Student: The target is the ribosomal processing cysteine protease Prp from Thermotogaceae: MIKIVFYTFKGGYSGFKINGHSNFDVKGKDIVCAAISALSQHTAKMLVKHCGARIVARQEGLLEVALNNIDNFSNVVLSEFKESIEDLQSQYPRNISLEVKEDANRHTVVCS

The starting nanobody, numbered sequentially, is: EVQLVESGGGLVQAGGSLRLSCVASGITISRRLMAWYRQPPGNERDWVATIDGGSTSYADSVKGRFTVSRDNAKNTLYLQMNSLEPEDTATYYCWDGYKNIWGQGTLVTVSS

A model of the two together, with the target as the first chain:
């Protein structure tokens, strides 16, 4: 199962974490794993490039991205990513776990 | 045209309850990142509560007393406020995090 957590801080998205393995198919043929990897890496790249996001961790079975600053663009990017994950979860409900948590331990500035 | 319109504010005695409503038009609010904020007289706007899909989170000062919810059929976001205190006196704003749209606000006054 791939576990995906979206973090919020004072109303806006502050980052996300992806951990685990889908176990839908064997390595190299796992379409659930491939889809999540493509979406998450694309999202991370957009957030790093345009929003000053940090890669907290990147390794096999783990990706974590954190924002220092929340703005309208980062909220749109993360909203679209979350919708895409929800669409995949509807097709593969046993392979994807999605959760939203308030990020009490991060110091993120919320900008209007 | 996208609009958020708050209502349900008023004068209430400490210990009382109010339910605020935020009716959306021009957008469908189901599953969206939405929040309530409040601005006490003479102070900055503070975060109160967030709803995102089925997940909710609250500022420490309101946790256990306030509940955010939404009615998709009525395209309406709610804030149920119980055990109100004078410090809850503020103008309350509804916010859509995807479009970065704010309502006009509704005034809540809590008297001792």
């Amino acid at each position: 199962m791939i576990k995906i957590v979206f973090y919020t801080f004072k109303g806006g998205y502050s980052g996300f974490k992806i951990n685990g393995h889908s176990n839908f198919d064997v390595k190299g043929k796992d379409i659930v794993c491939a889809a999540i990897s493509a979406l998450s890496q694309h999202t991370a790249k957009m957030l790093v490039k345009h929003c000053g996001a940090r890669i907290v961790a990147r390794q096999e079975g783990l990706l974590e991205v954190a924002l220092n600053n929340i703005d309208n663009f980062s909220n749109v990017v993360l909203s679209e990513f979350k919708e895409s994950i929800e669409d995949l979860q509807s097709q593969y409900p046993r392979n994807i776990s999605l959760e939203v948590k308030e990020d009490a331990n991060r110091h993120t500035v919320v900008c209007s | 045209e996208v609009q958020l319109v708050e209502s349900g504010g008023g004068l209430v005695q400490a210990g009382g309850s109010l339910r605020l409503s935020c009716v959306a038009s021009g957008i469908t609010i189901s599953r969206r990142l939405m929040a309530w904020y409040r601005q006490p007289p003479g102070n900055e706007r503070d975060w109160v509560a967030t709803i995102d899909g089925g997940s909710t989170s609250y500022a420490d000062s309101v946790k256990g007393r306030f509940t955010v919810s939404r009615d998709n059929a009525k395209n309406t976001l709610y804030l149920q406020m119980n055990s109100l205190e004078p410090e809850d006196t503020a103008t309350y704003y509804c916010w859509d995090g995807y479009k970065n749209i704010w309502g006009q606000g509704t005034l809540v006054t809590v008297s001792s």

Tutor: All structures and binding effects here are computed predictions, not measurements.

Student: The first trial gives the binder leucine in place of Gly54, which has no steady contact in CDR2, and tyrosine in place of Asn100, which rests on target Asn72 from CDR3. Does that loosen its hold?

Tutor: No, the predicted hold becomes firmer, and this becomes the incumbent, the design to beat. Leu54 finds no steady partner. Tyr100 spreads over target Asp71, Asn72, Asn75 and Ser112 and hydrogen-bonds to the Cys111 backbone. That coverage may help, but neither replacement is tested alone.

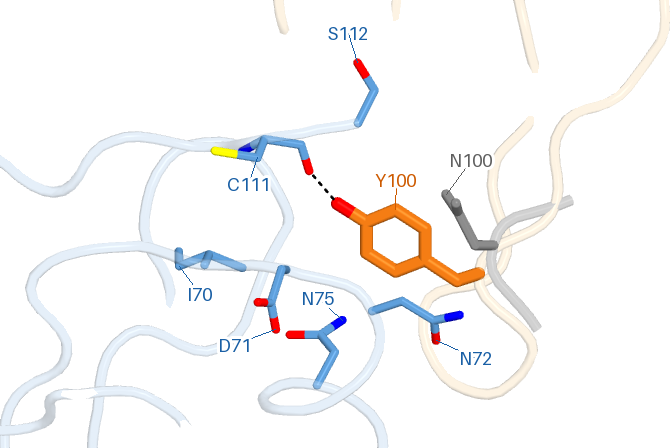
Tyrosine in place of Asn100 near target Asp71, Asn72 and Cys111, with the old side chain gray, the new orange and the target blue. In every panel, a dashed line is a polar contact in that particular model; some don't hold up in repeat predictions, and the text doesn't count them.

Student: Next come glutamate in place of Asp52, glycine in place of Ser55, serine in place of Tyr98 and asparagine in place of Tyr100. Asp52 bonds to target Tyr13 and Lys82, Ser55 to the Val100 backbone, and Tyr98 to Glu80. Is the effect positive, negative or null?

Tutor: Strongly negative for predicted affinity. Glu52 keeps its partners, but Gly55 loses contact, Ser98 only bonds to target Ser79, and Asn100 touches just Asn72. Lost packing is a plausible cause.

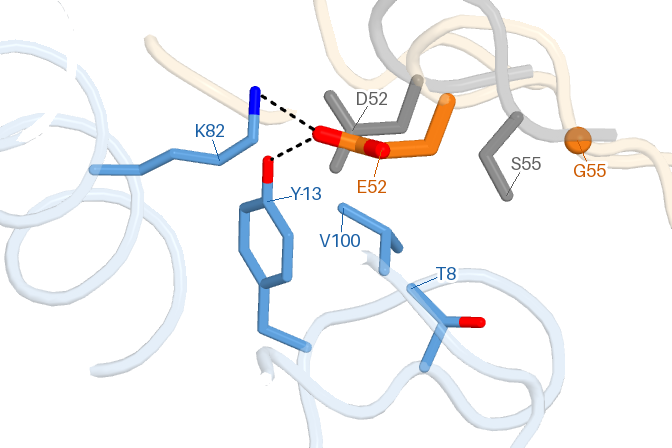
Glutamate in place of Asp52 and glycine in place of Ser55, near target Tyr13, Lys82 and Val100.

Student: How would you classify asparagine in place of Gly97, whose backbone bonds to target Asn75?

Tutor: Affinity-enhancing in the model, and it is carried forward. Asn97 lies against Asn75 and hydrogen-bonds to it and to target Ser79. A compact amide that donates and accepts bonds seems suited to this polar helix face.

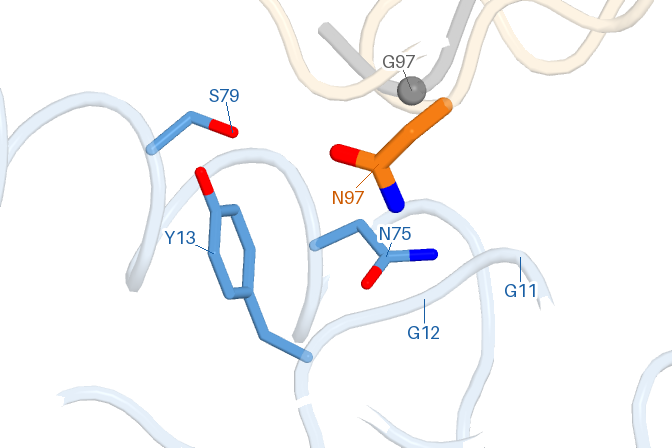
Asparagine in place of Gly97, near target Asn75 and Ser79.

Student: Does tyrosine in place of Asn97, with its bonds to target Asn75 and Ser79, weaken the hold?

Tutor: Yes, the predicted hold is much reduced. Tyr97 lies against target Asn72 and Asn75 without those bonds, and the binder shifts, pulling its Leu33 off target Gly11, Gly12 and Tyr13. The ring is probably too bulky.

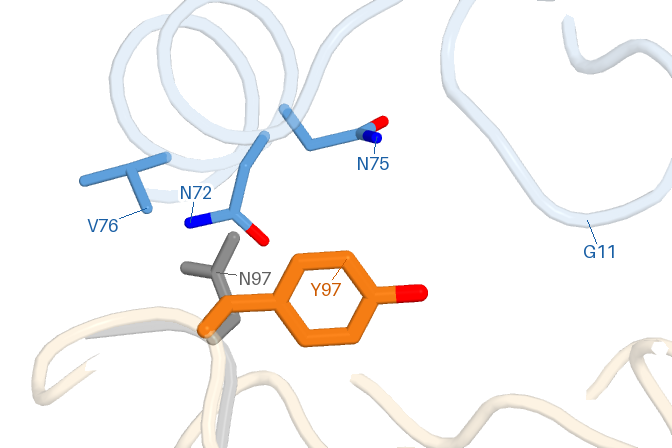
Tyrosine in place of Asn97 near target Asn72 and Asn75, with the old binder laid onto the new pose.

Student: Take tyrosine in place of Leu33 and phenylalanine in place of Tyr98. Leu33, in CDR1, nestles against target Thr8, Gly11, Gly12 and Tyr13, while Tyr98 covers Val76, Ser79 and Glu80. Which way does affinity go?

Tutor: Sharply down, by prediction. Phe98 keeps the packing but lacks the hydroxyl to bond with Glu80. Tyr33 reaches target Asn75 and the binder moves. This pair alone cannot apportion the blame.

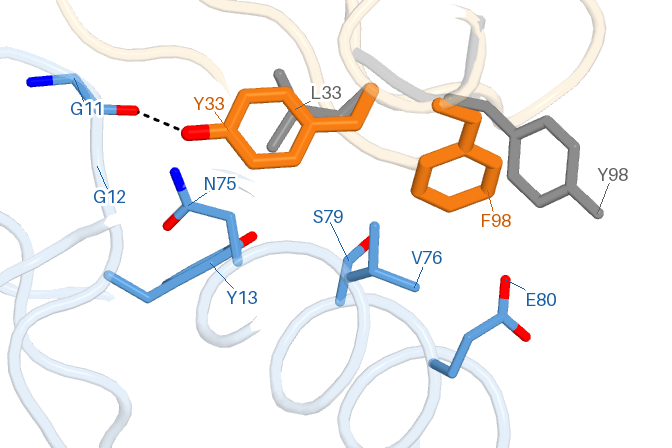
Tyrosine in place of Leu33 and phenylalanine in place of Tyr98 near target Tyr13 and Glu80, with the old binder laid onto the new pose.

Student: Classify serine in place of Gly53, which has no steady partner.

Tutor: Neutral in the model, so the incumbent stays. Ser53 hydrogen-bonds to target Lys82 and Glu86, while binder Ser55 loses its bond to the Val100 backbone. New polar bonds may barely repay the water they displace.

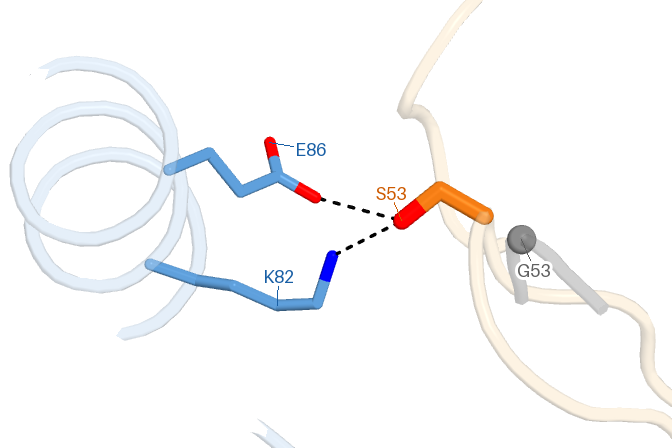
Serine in place of Gly53, near target Lys82 and Glu86.

Student: Does tyrosine in place of Leu33 alone, at that patch around target Gly12, reduce the hold?

Tutor: Yes, the predicted hold falls greatly. Tyr33 bonds to the target's Gly11 backbone and extends to Asn75 and Ser79, but the pose shifts and binder Tyr37 leaves Gly11. This replacement suffices to do the damage, likely because the ring crowds a space that fits leucine.

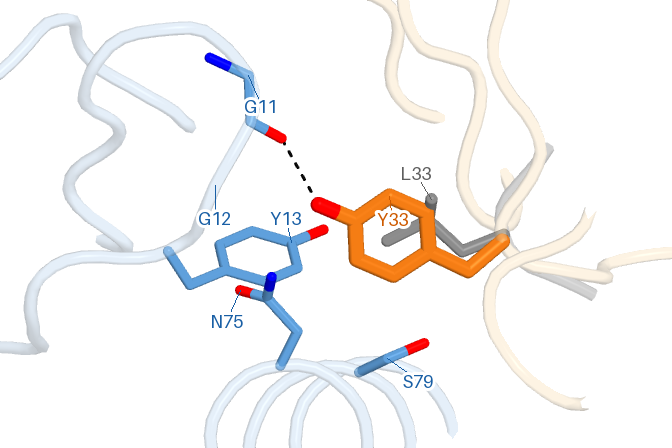
Tyrosine in place of Leu33 near target Gly11, Tyr13 and Asn75, with the old binder laid onto the new pose.

Student: Now glycine in place of Leu54, histidine in place of Asn97, arginine in place of Tyr98 and aspartate in place of Tyr100. Leu54 has no steady contact, and the others line the target from Asp71 to Glu80. Positive, negative or null?

Tutor: Strongly negative, as predicted, with no reliable binding arrangement. Changing three helix-facing residues together may remove too much support.

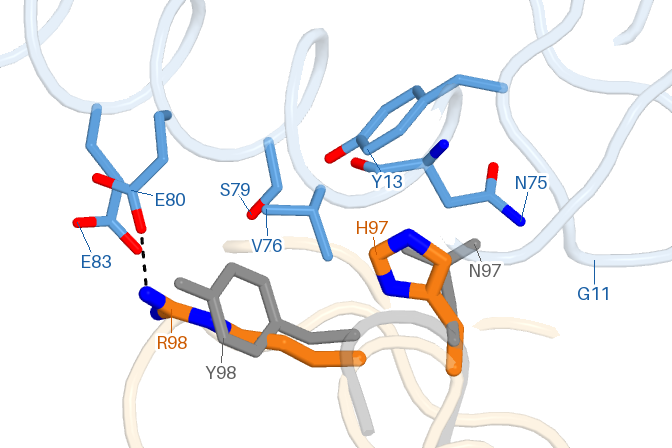
Histidine in place of Asn97 and arginine in place of Tyr98, near target Asn75, Ser79 and Glu80.

Student: Classify alanine in place of Thr50, methionine in place of Asp52, histidine in place of Ser57 and phenylalanine in place of Trp95. The originals meet target Lys10, the Tyr13 and Lys82 pair, Glu102 and Gly11, respectively.

Tutor: Predicted to be strongly affinity-reducing, and the model cannot place the binder with certainty. Methionine cannot reproduce Asp52's salt bridge, which is one candidate explanation among several.

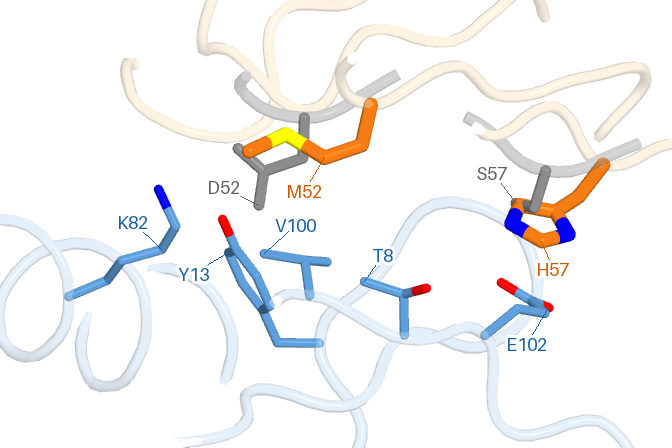
Methionine in place of Asp52 and histidine in place of Ser57, near target Tyr13, Lys82 and Glu102.

Student: Consider tyrosine in place of Arg31, alanine in place of Ser55, aspartate in place of Asn97 and asparagine in place of Tyr98. Arg31 pairs with target Glu86 and Asp87, Ser55 meets Val100, and the other two grip the helix around Ser79. Does the hold suffer?

Tutor: Yes, severely in the prediction, and no trustworthy pose emerges. Removing a positive charge and adding a negative one probably suits this acidic surface poorly, though no single cause is isolated.

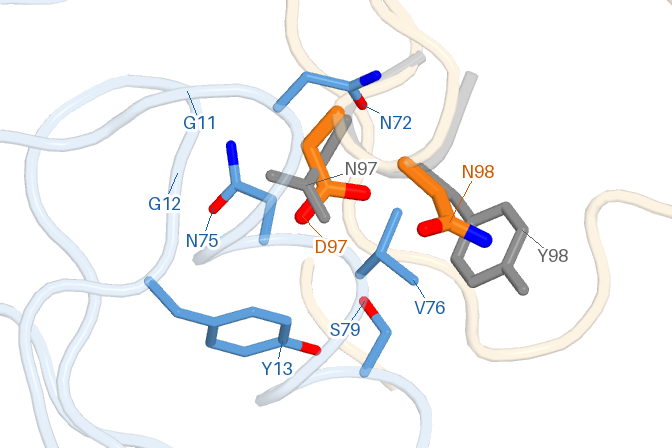
Aspartate in place of Asn97 and asparagine in place of Tyr98 near target Asn75 and Ser79, with the variant laid onto the earlier pose.

Student: Next are phenylalanine in place of Met34, phenylalanine in place of Trp95, arginine in place of Lys99 and asparagine in place of Tyr100. Met34 has no steady contact, Trp95 bonds to target Gly11, Lys99 grazes Asn72, and Tyr100 meets Asp71, Asn72 and Cys111. What is the effect?

Tutor: Positive for predicted affinity, making this the incumbent. Phe34 has no steady partner, Phe95 and Arg99 only brush the target, and Asn100 keeps just Asn72. Elsewhere, binder Arg32 gains a salt bridge to target Glu83, and framework residues Tyr37 and Trp47 engage Lys10 and Glu102. The benefit may be indirect, since the replacements' own contacts don't explain it.

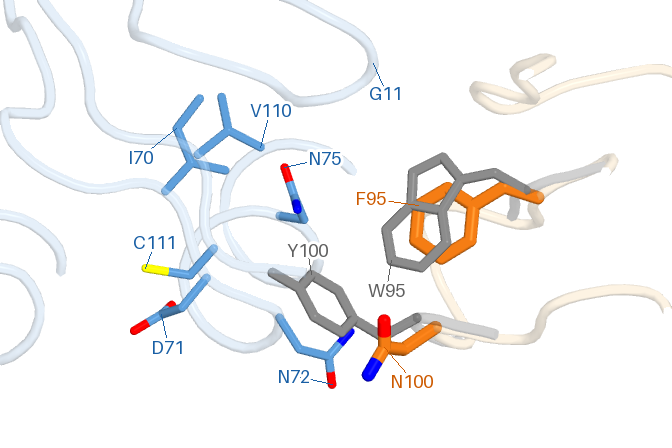
Asparagine in place of Tyr100 and phenylalanine in place of Trp95, near target Asn72 and Gly11.

Student: Classify tyrosine in place of Asp52 with threonine in place of Asn97. Asp52 holds target Tyr13 and Lys82, and Asn97 now links Gly11 and Asn75.

Tutor: Strongly affinity-reducing by prediction, with no dependable pose. Tyrosine removes a charge and threonine shortens a polar reach, so two anchors may fail together.

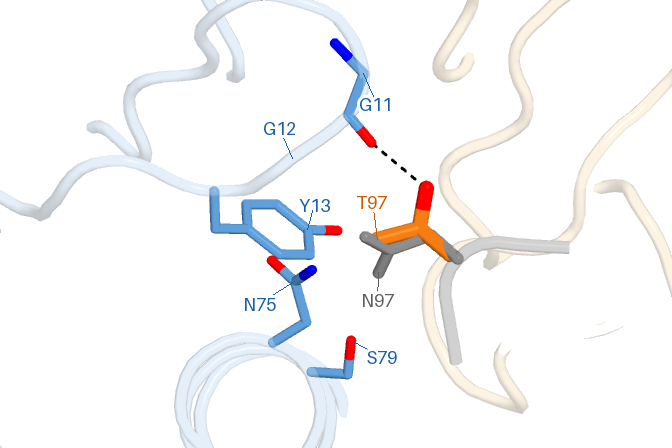
Threonine in place of Asn97, near target Gly11 and Asn75.

Student: Is the hold reduced by isoleucine in place of Phe34, which has no steady contact, and alanine in place of Ser55, which rests on target Val100?

Tutor: Yes, the predicted hold weakens. Ala55 still meets Val100 and Ile34 has no steady partner, yet binder Asn97 loses its bond to target Asn75. Position 34 might support the loops from within, but that is conjecture.

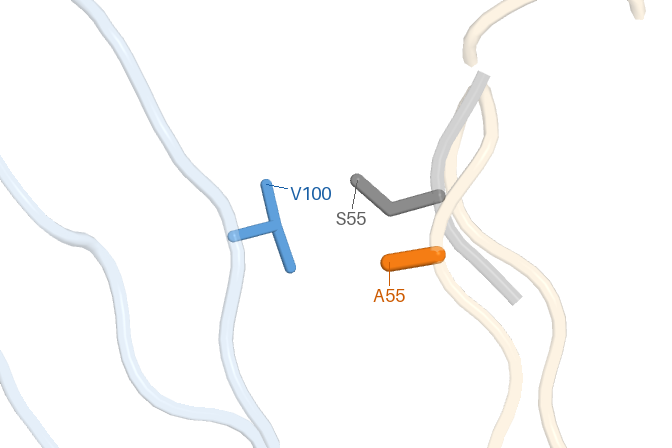
Alanine in place of Ser55, near target Val100.

Student: What is the effect of methionine in place of Leu33 and arginine in place of Tyr98? Leu33 touches target Gly11 and Tyr13, and Tyr98 spans Val76, Ser79 and Glu80.

Tutor: Negative in the model. Met33 contacts target Thr8, Gly12 and Tyr13. Arg98 forms salt bridges with Glu80 and Glu83 but leaves Val76, and binder Arg31 loses Glu86. Charge pairing may not make up for a broad ring.

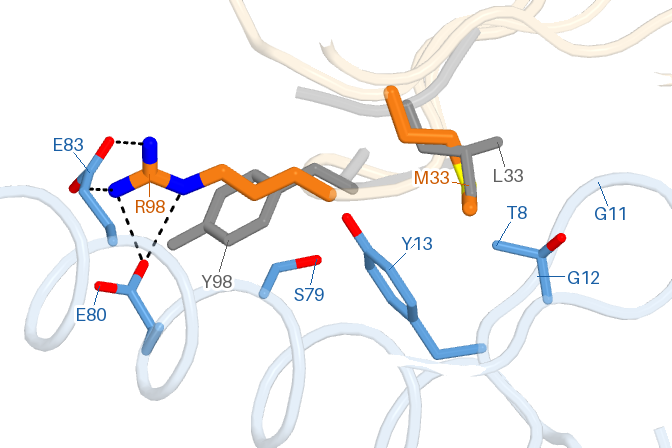
Arginine in place of Tyr98 and methionine in place of Leu33, near target Glu80, Glu83 and Tyr13.

Student: Classify tryptophan in place of Arg32, glutamate in place of Asp52, arginine in place of Ser55 and aspartate in place of Asn97. Their present target partners include Glu83, Lys82, Val100 and Asn75, respectively.

Tutor: Predicted to be strongly affinity-reducing. The binder shifts: Trp32 only skims target Glu80, Glu52 loses Lys82, Arg55 moves to Gly11 and Tyr13, and Asp97 keeps Asn75 but not Gly11. The broken salt bridges probably contribute.

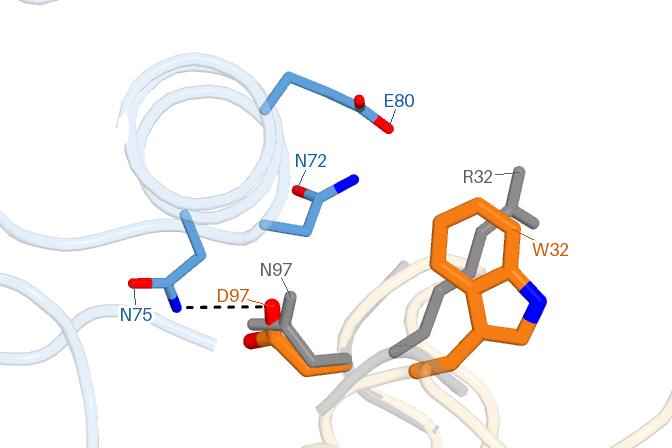
Aspartate in place of Asn97 and tryptophan in place of Arg32 near target Asn75 and Glu80, with the old binder laid onto the new pose.

Student: Now leucine in place of both Arg31 and Arg32, glycine in place of Ser57 and valine in place of Phe95. The arginines pair with target Glu86 and Glu83, Ser57 touches Glu102, and Phe95 grazes Gly11. Does the hold slacken?

Tutor: Yes, greatly by prediction, leaving the binder's placement uncertain. Leucines cannot pair with those glutamates, a likely but unisolated cause.

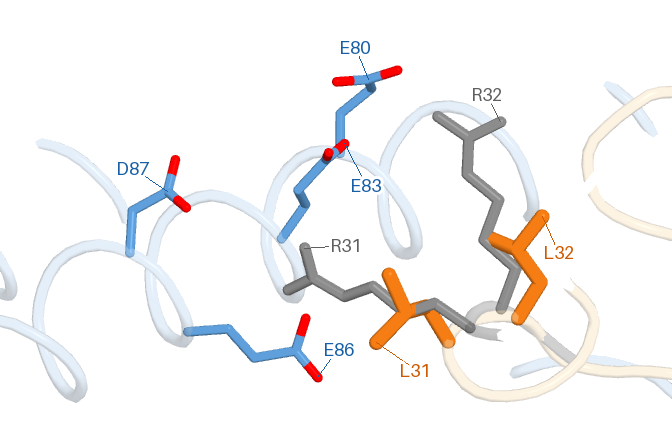
Leucine in place of Arg31 and Arg32, near target Glu83 and Glu86.

Student: Is valine in place of Asn97, with arginine in place of Tyr98, positive, negative or null? The originals bond to target Gly11, Asn75 and Glu80.

Tutor: Strongly negative in the model. Val97 touches Asn75 without hydrogen bonds, and Arg98 pairs with target Glu83 but gives up Val76 and Glu80. The steeper drop than in the methionine and arginine trial hints that the amide matters.

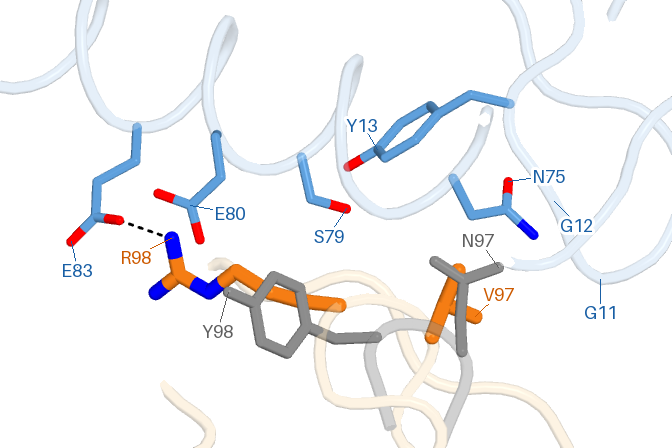
Arginine in place of Tyr98 and valine in place of Asn97, near target Asn75, Ser79 and Glu83.

Student: Classify alanine in place of Ser55 and aspartate in place of Asn100, which rest on target Val100 and Asn72.

Tutor: Neutral by prediction, so the incumbent stands. Both contacts persist, and binder Arg31 adds a salt bridge to target Glu83. Alanine seems tolerated, which points toward Ile34 in the earlier decline, without proving it.

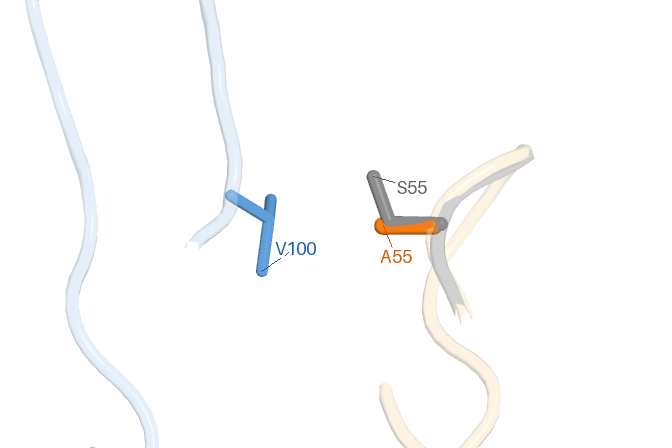
Alanine in place of Ser55, near target Val100.

Student: Does histidine in place of Arg99, with arginine in place of Asn100, reduce the hold? Both originals meet target Asn72, Arg99 only faintly.

Tutor: Yes, the predicted hold is reduced. His99 loses contact while Arg100 bonds to Asn72. Binder Asn97 lets go of target Gly11 and Tyr98 leaves Val76, so disturbing these neighbors may outweigh the new bond.

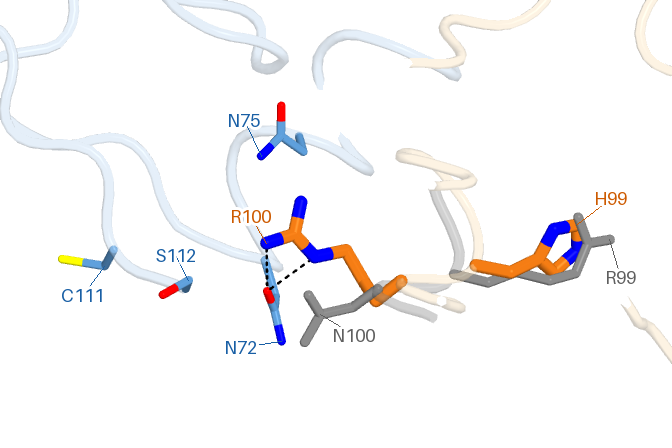
Arginine in place of Asn100 and histidine in place of Arg99, near target Asn72.

Student: Which design comes out best overall?

Tutor: The incumbent from the eleventh trial, carrying Phe34, Leu54, Phe95, Asn97 and Arg99, with Asn100 restored. It is predicted to bind far better than the start, with a confidently modeled interface: EVQLVESGGGLVQAGGSLRLSCVASGITISRRLFAWYRQPPGNERDWVATIDGLSTSYADSVKGRFTVSRDNAKNTLYLQMNSLEPEDTATYYCFDNYRNIWGQGTLVTVSS

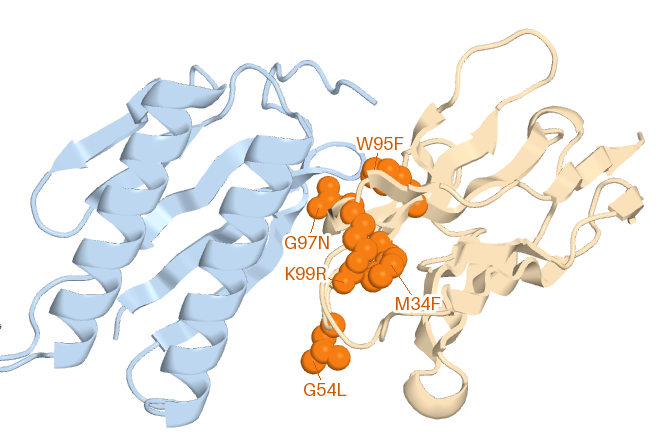
The final complex, with the target pale blue, the binder pale orange and side chains that differ from the start as orange spheres.

Student: What does this target want from a binder?

Tutor: The predictions favor a compact amide at binder position 97, bonding to target Asn75, and leucine at 33 against Gly11 and Tyr13. Single replacements support these best, and tyrosine at either position displaces the binder.

With less direct evidence, they favor tyrosine at 98 across target Val76, Ser79 and Glu80, arginines at 31 and 32 facing Glu86 and Glu83, and aspartate at 52 joining Tyr13 and Lys82. Binder Tyr37 and Trp47 add support at target Lys10 and Glu102, while positions 53, 55 and 100 allow some variation. The predictions argue against crowding the target's glycine pair, removing matched charges, or giving up established contacts for an extra polar bond.